Reading mutations in a nanobody designed against ClpB

The starting design is a 125-residue nanobody that sits against the Clp protease ClpB from Gammaproteobacteria, mainly through its CDR3 loop. Every structure and binding outcome described here is computed, not measured.

Target sequence: MARILATIPDLQSGEYLHVLHRMEPHFLYPILTREGYTWLTQPGRDVPVEIYIWRTHDAKAEAAARAETR

Starting nanobody: QVQLQESGGGLVQPGGSLRLSCAASGLTSSIYTMGWFRQAPGKEREFVAMISWSGSRIDYADSVKGRFTISRDNGKNTVYLQMDSLKPEDTAVYYCAANLNGIRSSNPLRAFDSWGQGTQVTVSS

Backbone model:
Amino acid sequence: MARILATIPDLQSGEYLHVLHRMEPHFLYPILTREGYTWLTQPGRDVPVEIYIWRTHDAKAEAAARAETR
Amino acid sequence: QVQLQESGGGLVQPGGSLRLSCAASGLTSSIYTMGWFRQAPGKEREFVAMISWSGSRIDYADSVKGRFTISRDNGKNTVYLQMDSLKPEDTAVYYCAANLNGIRSSNPLRAFDSWGQGTQVTVSS
């Protein structure tokens, strides 16, 4: 969780973060909302959980991240 | 905490083939993804290919699709780049890269946190 929070401020316009994680980080989600990030969590291919994180209202980043989840 | 060593570079004629290897040592259990980048003289470093730890997720730059194949051998902690139908435009220093923290930017240039020293590939008549 700490590494995710340290990394998300570096996101540029149009970018998302792809996170490979061992469990769903429920405590992360309120922080993401408060800090202006949106996310999508799904079962992972290589790990139990994959999470895509982007700046809220970044339509390009959202479209790119959602394309990875299909 | 992970060391990456590239090998397999050299001089080859247009249309020829080379196979690059990147051996990982150290804390290799922390590797989530490995990939290849290249940098030609006077140009920016560019993404070539990547492969996830399981091999289930593979991606290529458009310029190499259909000609290059990334693969891995988990028993040897090694990734390979098979380069076929080589062109003079493929001439570059090729760098191996790894993602150790499981957190990847969608920008490939910021998606990797460990780098090898590079191996020269020259495609010339």
């Amino acid at each position: 969780m700490a590494r995710i929070l340290a990394t998300i401020p570096d996101l540029q316009s149009g970018e998302y973060l792809h996170v490979l994680h061992r469990m769903e980080p429920h405590f992360l989600y309120p922080i993401l909302t408060r800090e202006g990030y949106t996310w999508l969590t799904q079962p992972g291919r290589d790990v139990p959980v994959e999470i895509y994180i982007w700046r809220t209202h970044d339509a390009k980043a959202e479209a790119a991240a959602r394309a990875e989840t299909r | 905490q992970v060391q990456l060593q590239e090998s397999g570079g050299g001089l080859v004629q247009p249309g020829g083939s080379l196979r690059l290897s990147c051996a990982a040592s150290g804390l290799t259990s922390s590797i989530y993804t490995m990939g290849w980048f290249r940098q030609a003289p006077g140009k920016e470093r560019e993404f070539v290919a990547m492969i996830s730890w399981s091999g289930s997720r593979i991606d290529y730059a458009d310029s190499v699709k259909g000609r290059f194949t990334i693969s891995r051998d988990n028993g040897k902690n090694t990734v390979y780049l098979q380069m076929d139908s080589l062109k003079p435009e493929d001439t570059a220093v090729y760098y191996c890269a790894a993602n150790l923290n499981g957190i990847r930017s969608s920008n490939p240039l910021r998606a990797f946190d460990s780098w090898g020293q590079g191996t020269q590939v020259t495609v010339s008549s």

Numbering runs sequentially along each chain, without an antibody scheme. In CDR3, the backbones of G102, R104 and S106 hydrogen-bond to those of target strand residues L20, H18 and Y16, while I103 lies between that strand and a helix. N107 and R110 engage target E15. From the other loops, Y32 rests on target L20 and V47, S54 hydrogen-bonds to target D46, and R57 pairs with target E50. Each round mutates the parent, meaning the best design so far.

1. Q: Binder N101 only grazes target R3. What does N101->K do? A: Predicted affinity holds about level, and the parent stays. The lysine forms a salt bridge with target D10, but the nanobody shifts, gaining some contacts while losing the R57 bridge to target E50 and the G102 bond to target L20. The gains and losses appear to cancel.

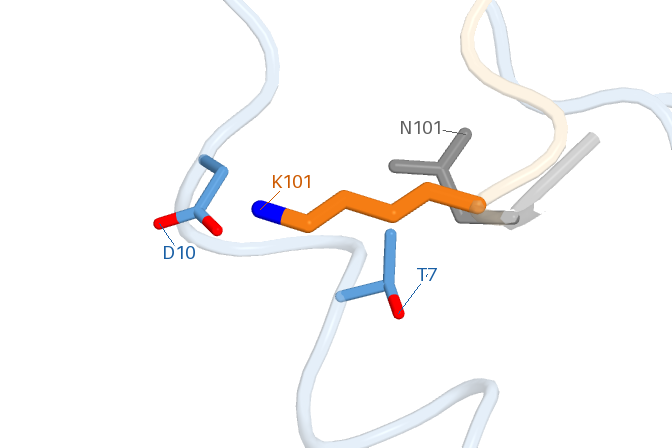
N101->K near target T7 and D10, with the old binder laid onto the new pose (in close-ups, old side chains are gray, new ones orange and target residues blue). In every panel, a dashed line is a polar contact in that particular model; the text goes by what most predictions agree on, which may be fewer bonds.

2. Q: Binder G102 makes a backbone hydrogen bond with target L20. How does G102->W fare? A: It brings a large predicted loss and is dropped. The variant cannot be placed reliably on the target. Plausibly, a backbone pressed this close to the strand leaves no room for a side chain.

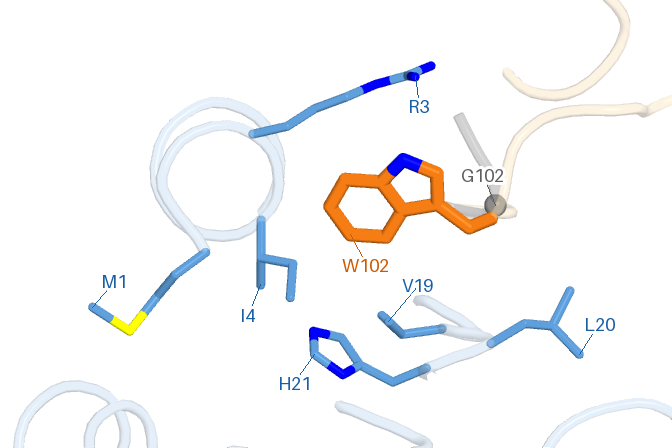
G102->W with target M1, R3, I4, V19, L20 and H21.

3. Q: Binder Y32 rests on target L20 and V47, and I103 nestles among target R3, I4, T7, L17 and V19. What follows from Y32->F/I103->P? A: Predicted affinity falls sharply, with no dependable binding position, so the parent stays. Proline could distort the strand pairing and fill less of the pocket, though its effect cannot be separated from removing the tyrosine hydroxyl.

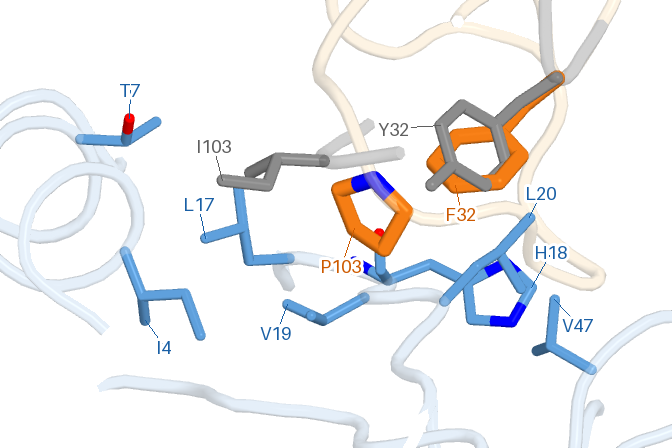
Y32->F/I103->P, laid onto the earlier design's pose, with target I4, T7, L17, H18, V19, L20 and V47.

4. Q: Binder S52 has no consistent target contact, while I103 occupies the pocket between helix and strand. What about S52->R/I103->E? A: The pair gives a predicted loss and is discarded. R52 bridges to target E50, but R57 loses its own bridge there. E103 hydrogen-bonds to the backbone of target I4 yet lacks isoleucine's contacts with T7 and L17. A charge in this largely nonpolar pocket may be costly, although neither mutation is tested alone.

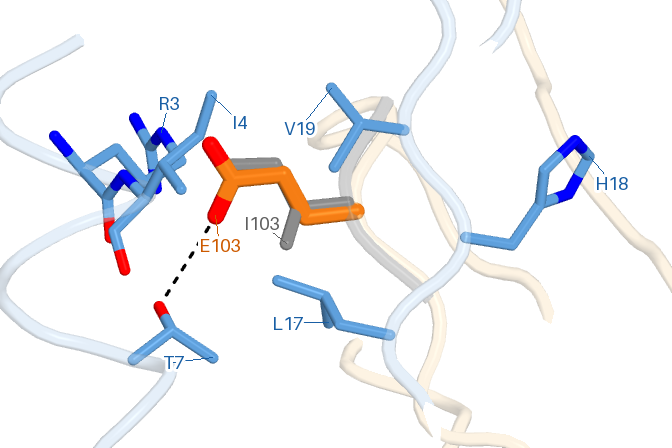
I103->E with target R3, I4, T7, L17, H18 and V19.

5. Q: Binder G102 pairs with the backbone of target L20. What happens with G102->S? A: Predicted affinity falls steeply, and glycine stays. Again no reliable placement emerges. Since even serine has this effect, the site may need glycine's unusual backbone angles as well as its small size.

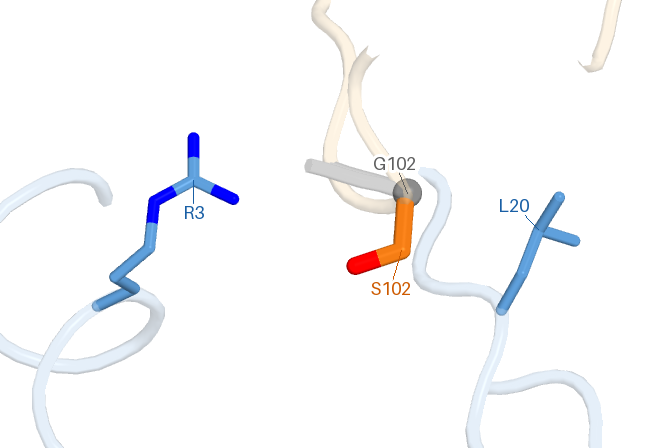
G102->S with target R3 and L20.

6. Q: Binder R57 bridges to target E50 while lying near the similarly charged target R45, and N101 brushes target R3. Does R57->K/N101->G matter? A: Predicted affinity hardly moves, so the parent is retained. K57 pairs with target E68 instead, and G101 still only brushes R3. One salt bridge seems to stand in for another.

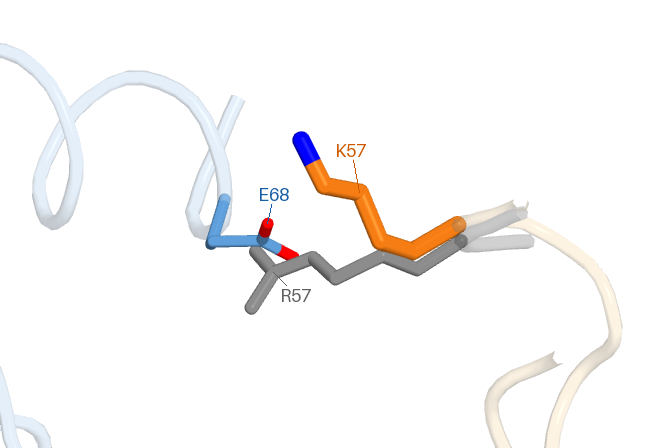
R57->K with target E68, the old binder laid onto the new pose.

7. Q: Binder N101 makes only glancing contact with target R3. What comes of N101->T? A: Predicted affinity rises, and this variant becomes the parent. Threonine sits against R3 more fully than asparagine or glycine does. Its short, branched side chain probably suits the space beside the arginine.

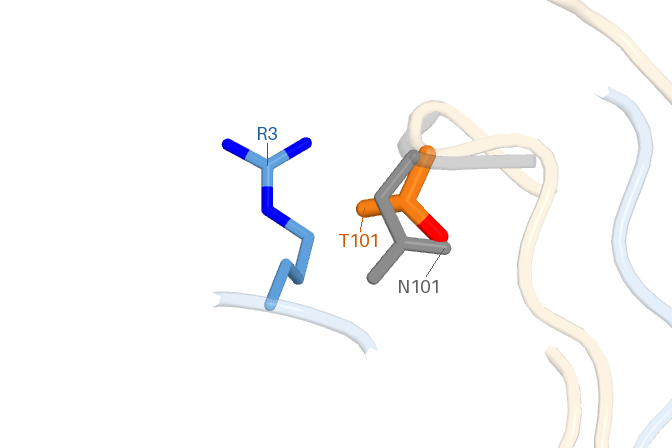
N101->T with target R3.

8. Q: Binder T101 now leans on target R3. How does T101->I compare? A: The result is a large predicted loss, so threonine remains. The complex has no trustworthy arrangement. Isoleucine may be too bulky close to the backbone, or the hydroxyl may matter. Length alone is an unlikely cause, since the longer, flexible lysine is tolerated.

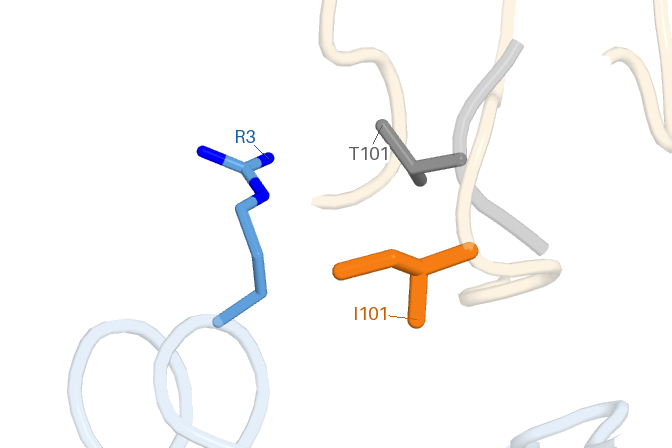
T101->I with target R3.

9. Q: Binder S56 hydrogen-bonds to target R45 and D46, and I103 fills its pocket. What does S56->E/I103->M do? A: Predicted affinity falls a long way, and neither mutation is kept. E56 forms a salt bridge with R45 but gives up the bond to D46. M103 retains target R3, I4 and V19 while missing T7 and L17, as glutamate does. Poorer pocket filling is a plausible cause, but either mutation could be responsible.

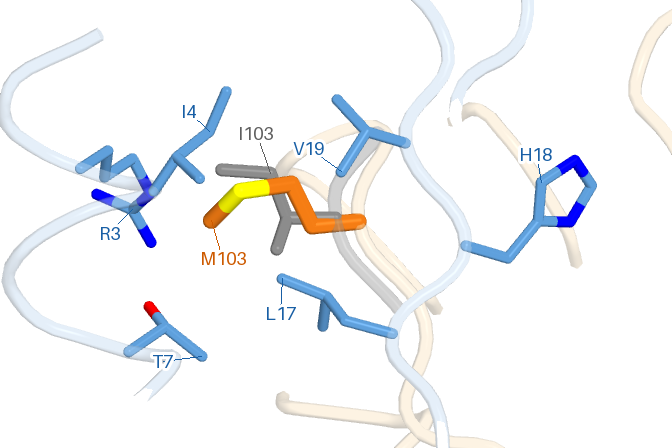
I103->M with target R3, I4, T7, L17, H18 and V19.

10. Q: Binder G102 still bonds to target L20 through its backbone. With T101 beside it, what is the effect of G102->Y? A: A heavy predicted loss leaves the parent in place. As with tryptophan and serine, the binding position is uncertain, which suggests that this spot accepts only glycine.

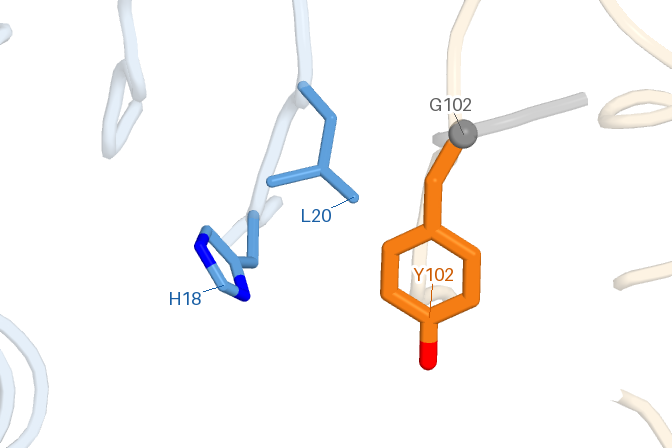
G102->Y with target H18 and L20.

11. Q: Binder S105 skims target E15, Y16 and L17. What follows from S105->Y? A: This is a predicted gain, and Y105 joins T101 in the parent. The tyrosine lies against target T7, D10, L11, E15 and L17 and hydrogen-bonds to the backbone of T7. Binder R104 and R110 also gain contact with target H18 and Q12 respectively, although N107 loses its bond to E15. The ring likely fills a space between helix and strand that serine leaves open.

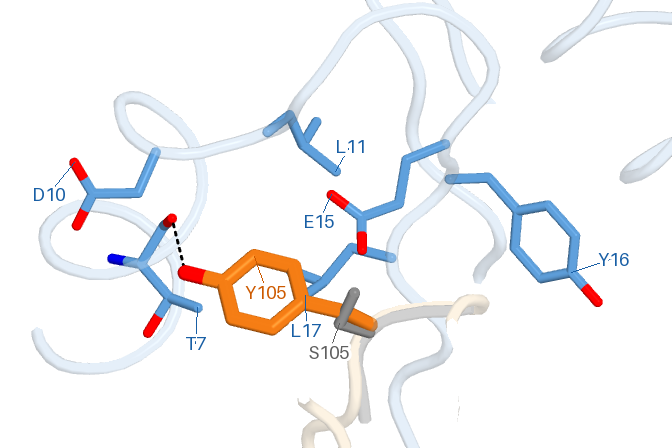
S105->Y with target T7, D10, L11, E15, Y16 and L17.

12. Q: Binder R110 lies along target Q12 and E15, forms a salt bridge with E15 and hydrogen-bonds to the backbone of target D10. How does R110->P fare? A: Predicted affinity falls drastically, and arginine stays. No dependable complex is found. Proline has neither the reach nor the charge for those interactions, which probably anchor this end of the loop.

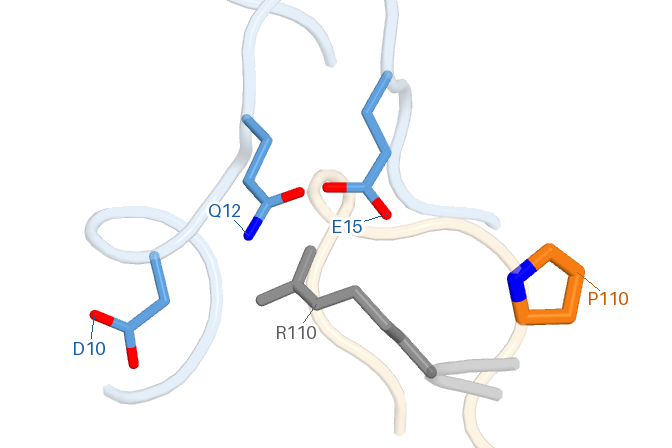
R110->P, laid onto the earlier design's pose, with target D10, Q12 and E15.

13. Q: Binder R104 touches target H18 and hydrogen-bonds to both its backbone and its side chain, while N107 now just grazes target E15. What about R104->F/N107->T? A: Predicted affinity rises, and both mutations are carried forward. F104 keeps the backbone bond and covers target H18 and L20, while T107 restores a hydrogen bond to E15. The broader nonpolar contact and the recovered bond could each help, and their shares are unknown.

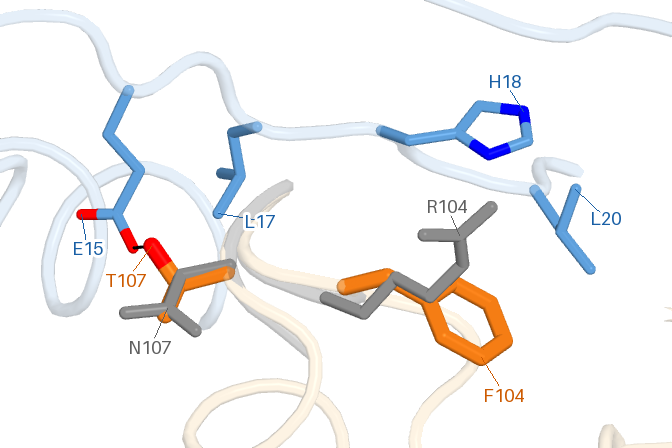
R104->F/N107->T with target E15, L17, H18 and L20.

14. Q: Binder F104 covers target H18 and L20 and pairs with the H18 backbone. What does F104->Y change? A: Predicted affinity is essentially unchanged, so F104 stays. Tyrosine makes the same contacts, though binder R57 no longer leans on target R45. The ring seems to do the work, with the hydroxyl finding no partner.

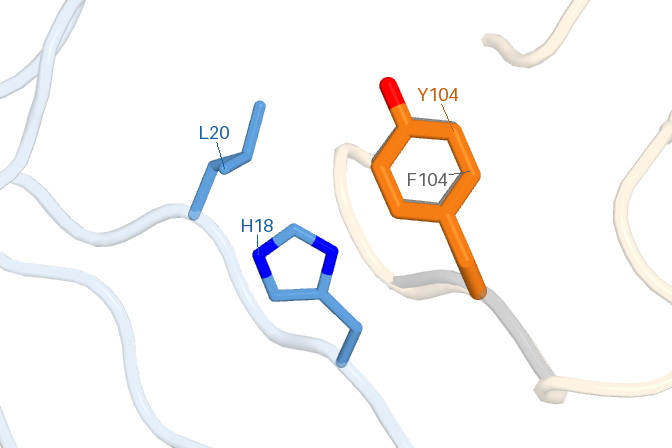
F104->Y with target H18 and L20.

15. Q: Binder R110 engages target D10, Q12 and E15. What happens with R110->V? A: The predicted loss is large, and the parent stands. Valine makes no lasting target contact. Binder Y32 picks up target R22 and V47, but I103 loses target T7 and F104 its packing on target H18. Together with the proline result, this suggests that the arginine helps keep the whole loop seated.

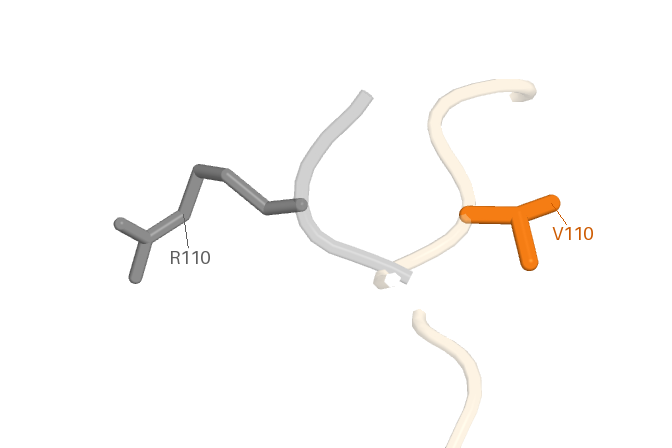
R110->V, with the old binder laid onto the new pose.

16. Q: Binder S106 rests on target Y16 and hydrogen-bonds to its backbone through both main chain and side chain. What is the effect of S106->T? A: Predicted affinity falls markedly, so serine is kept. Threonine preserves those bonds and also touches target E15, while binder R110 loses its packing against E15. The extra methyl may crowd this corner, but the contacts do not explain so large a drop.

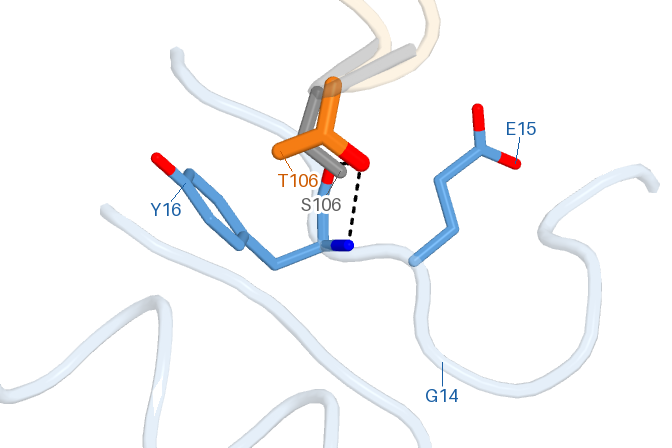
S106->T with target G14, E15 and Y16.

17. Q: In the current parent, binder Y32 rests on target L20. How does Y32->V compare? A: There is no clear predicted gain or loss, and Y32 remains. Valine scarcely reaches L20, and binder R57 stops leaning on target R45. Both contacts appear peripheral, perhaps because F104 also covers L20.

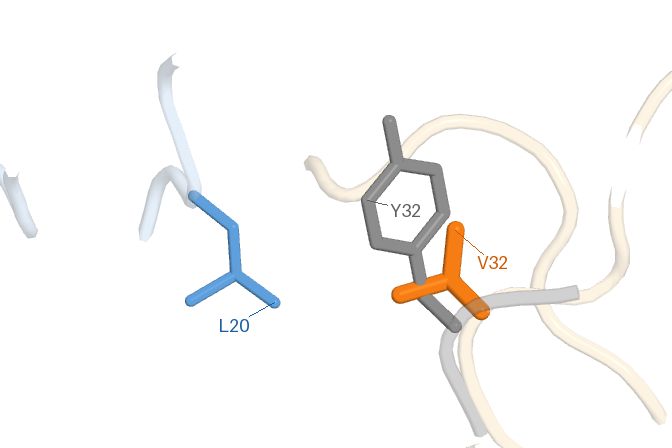
Y32->V with target L20.

The best design is the parent from round 13, carrying N101->T/R104->F/S105->Y/N107->T. Its predicted affinity is far above that of the start, and its interface is modelled with confidence.

Final nanobody: QVQLQESGGGLVQPGGSLRLSCAASGLTSSIYTMGWFRQAPGKEREFVAMISWSGSRIDYADSVKGRFTISRDNGKNTVYLQMDSLKPEDTAVYYCAANLTGIFYSTPLRAFDSWGQGTQVTVSS

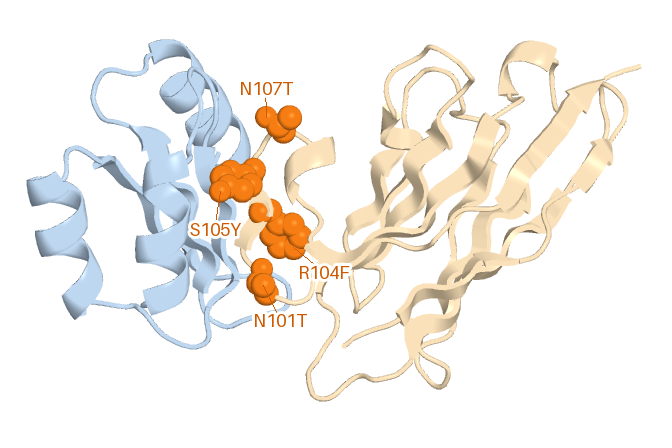
The whole final complex, with the target pale blue, the binder pale orange and the side chains that differ from the start as orange spheres.

For this target, the predictions favor a CDR3 that pairs its backbone with target Y16, H18 and L20 and fills the space between that strand and the helix. On the binder, they favor threonine at 101 against target R3, glycine at 102, and tyrosine at 105 reaching target T7, D10 and L11. Isoleucine at 103 seems to fit best, though its replacements all come with a second mutation. An aromatic ring at 104 and threonine at 107 are favored as a pair. Serine at 106 and a long, positive arginine at 110 complete the hold around target E15 and Y16.

The predictions disfavor any replacement tried for G102, isoleucine at 101, threonine at 106, and short, uncharged residues at 110. Binder positions 32 and 57 look more forgiving. New salt bridges from positions 52, 56, 57 and 101 bring no predicted gain in the variants tried, whereas every favored variant adds close packing and preserves the strand pairing.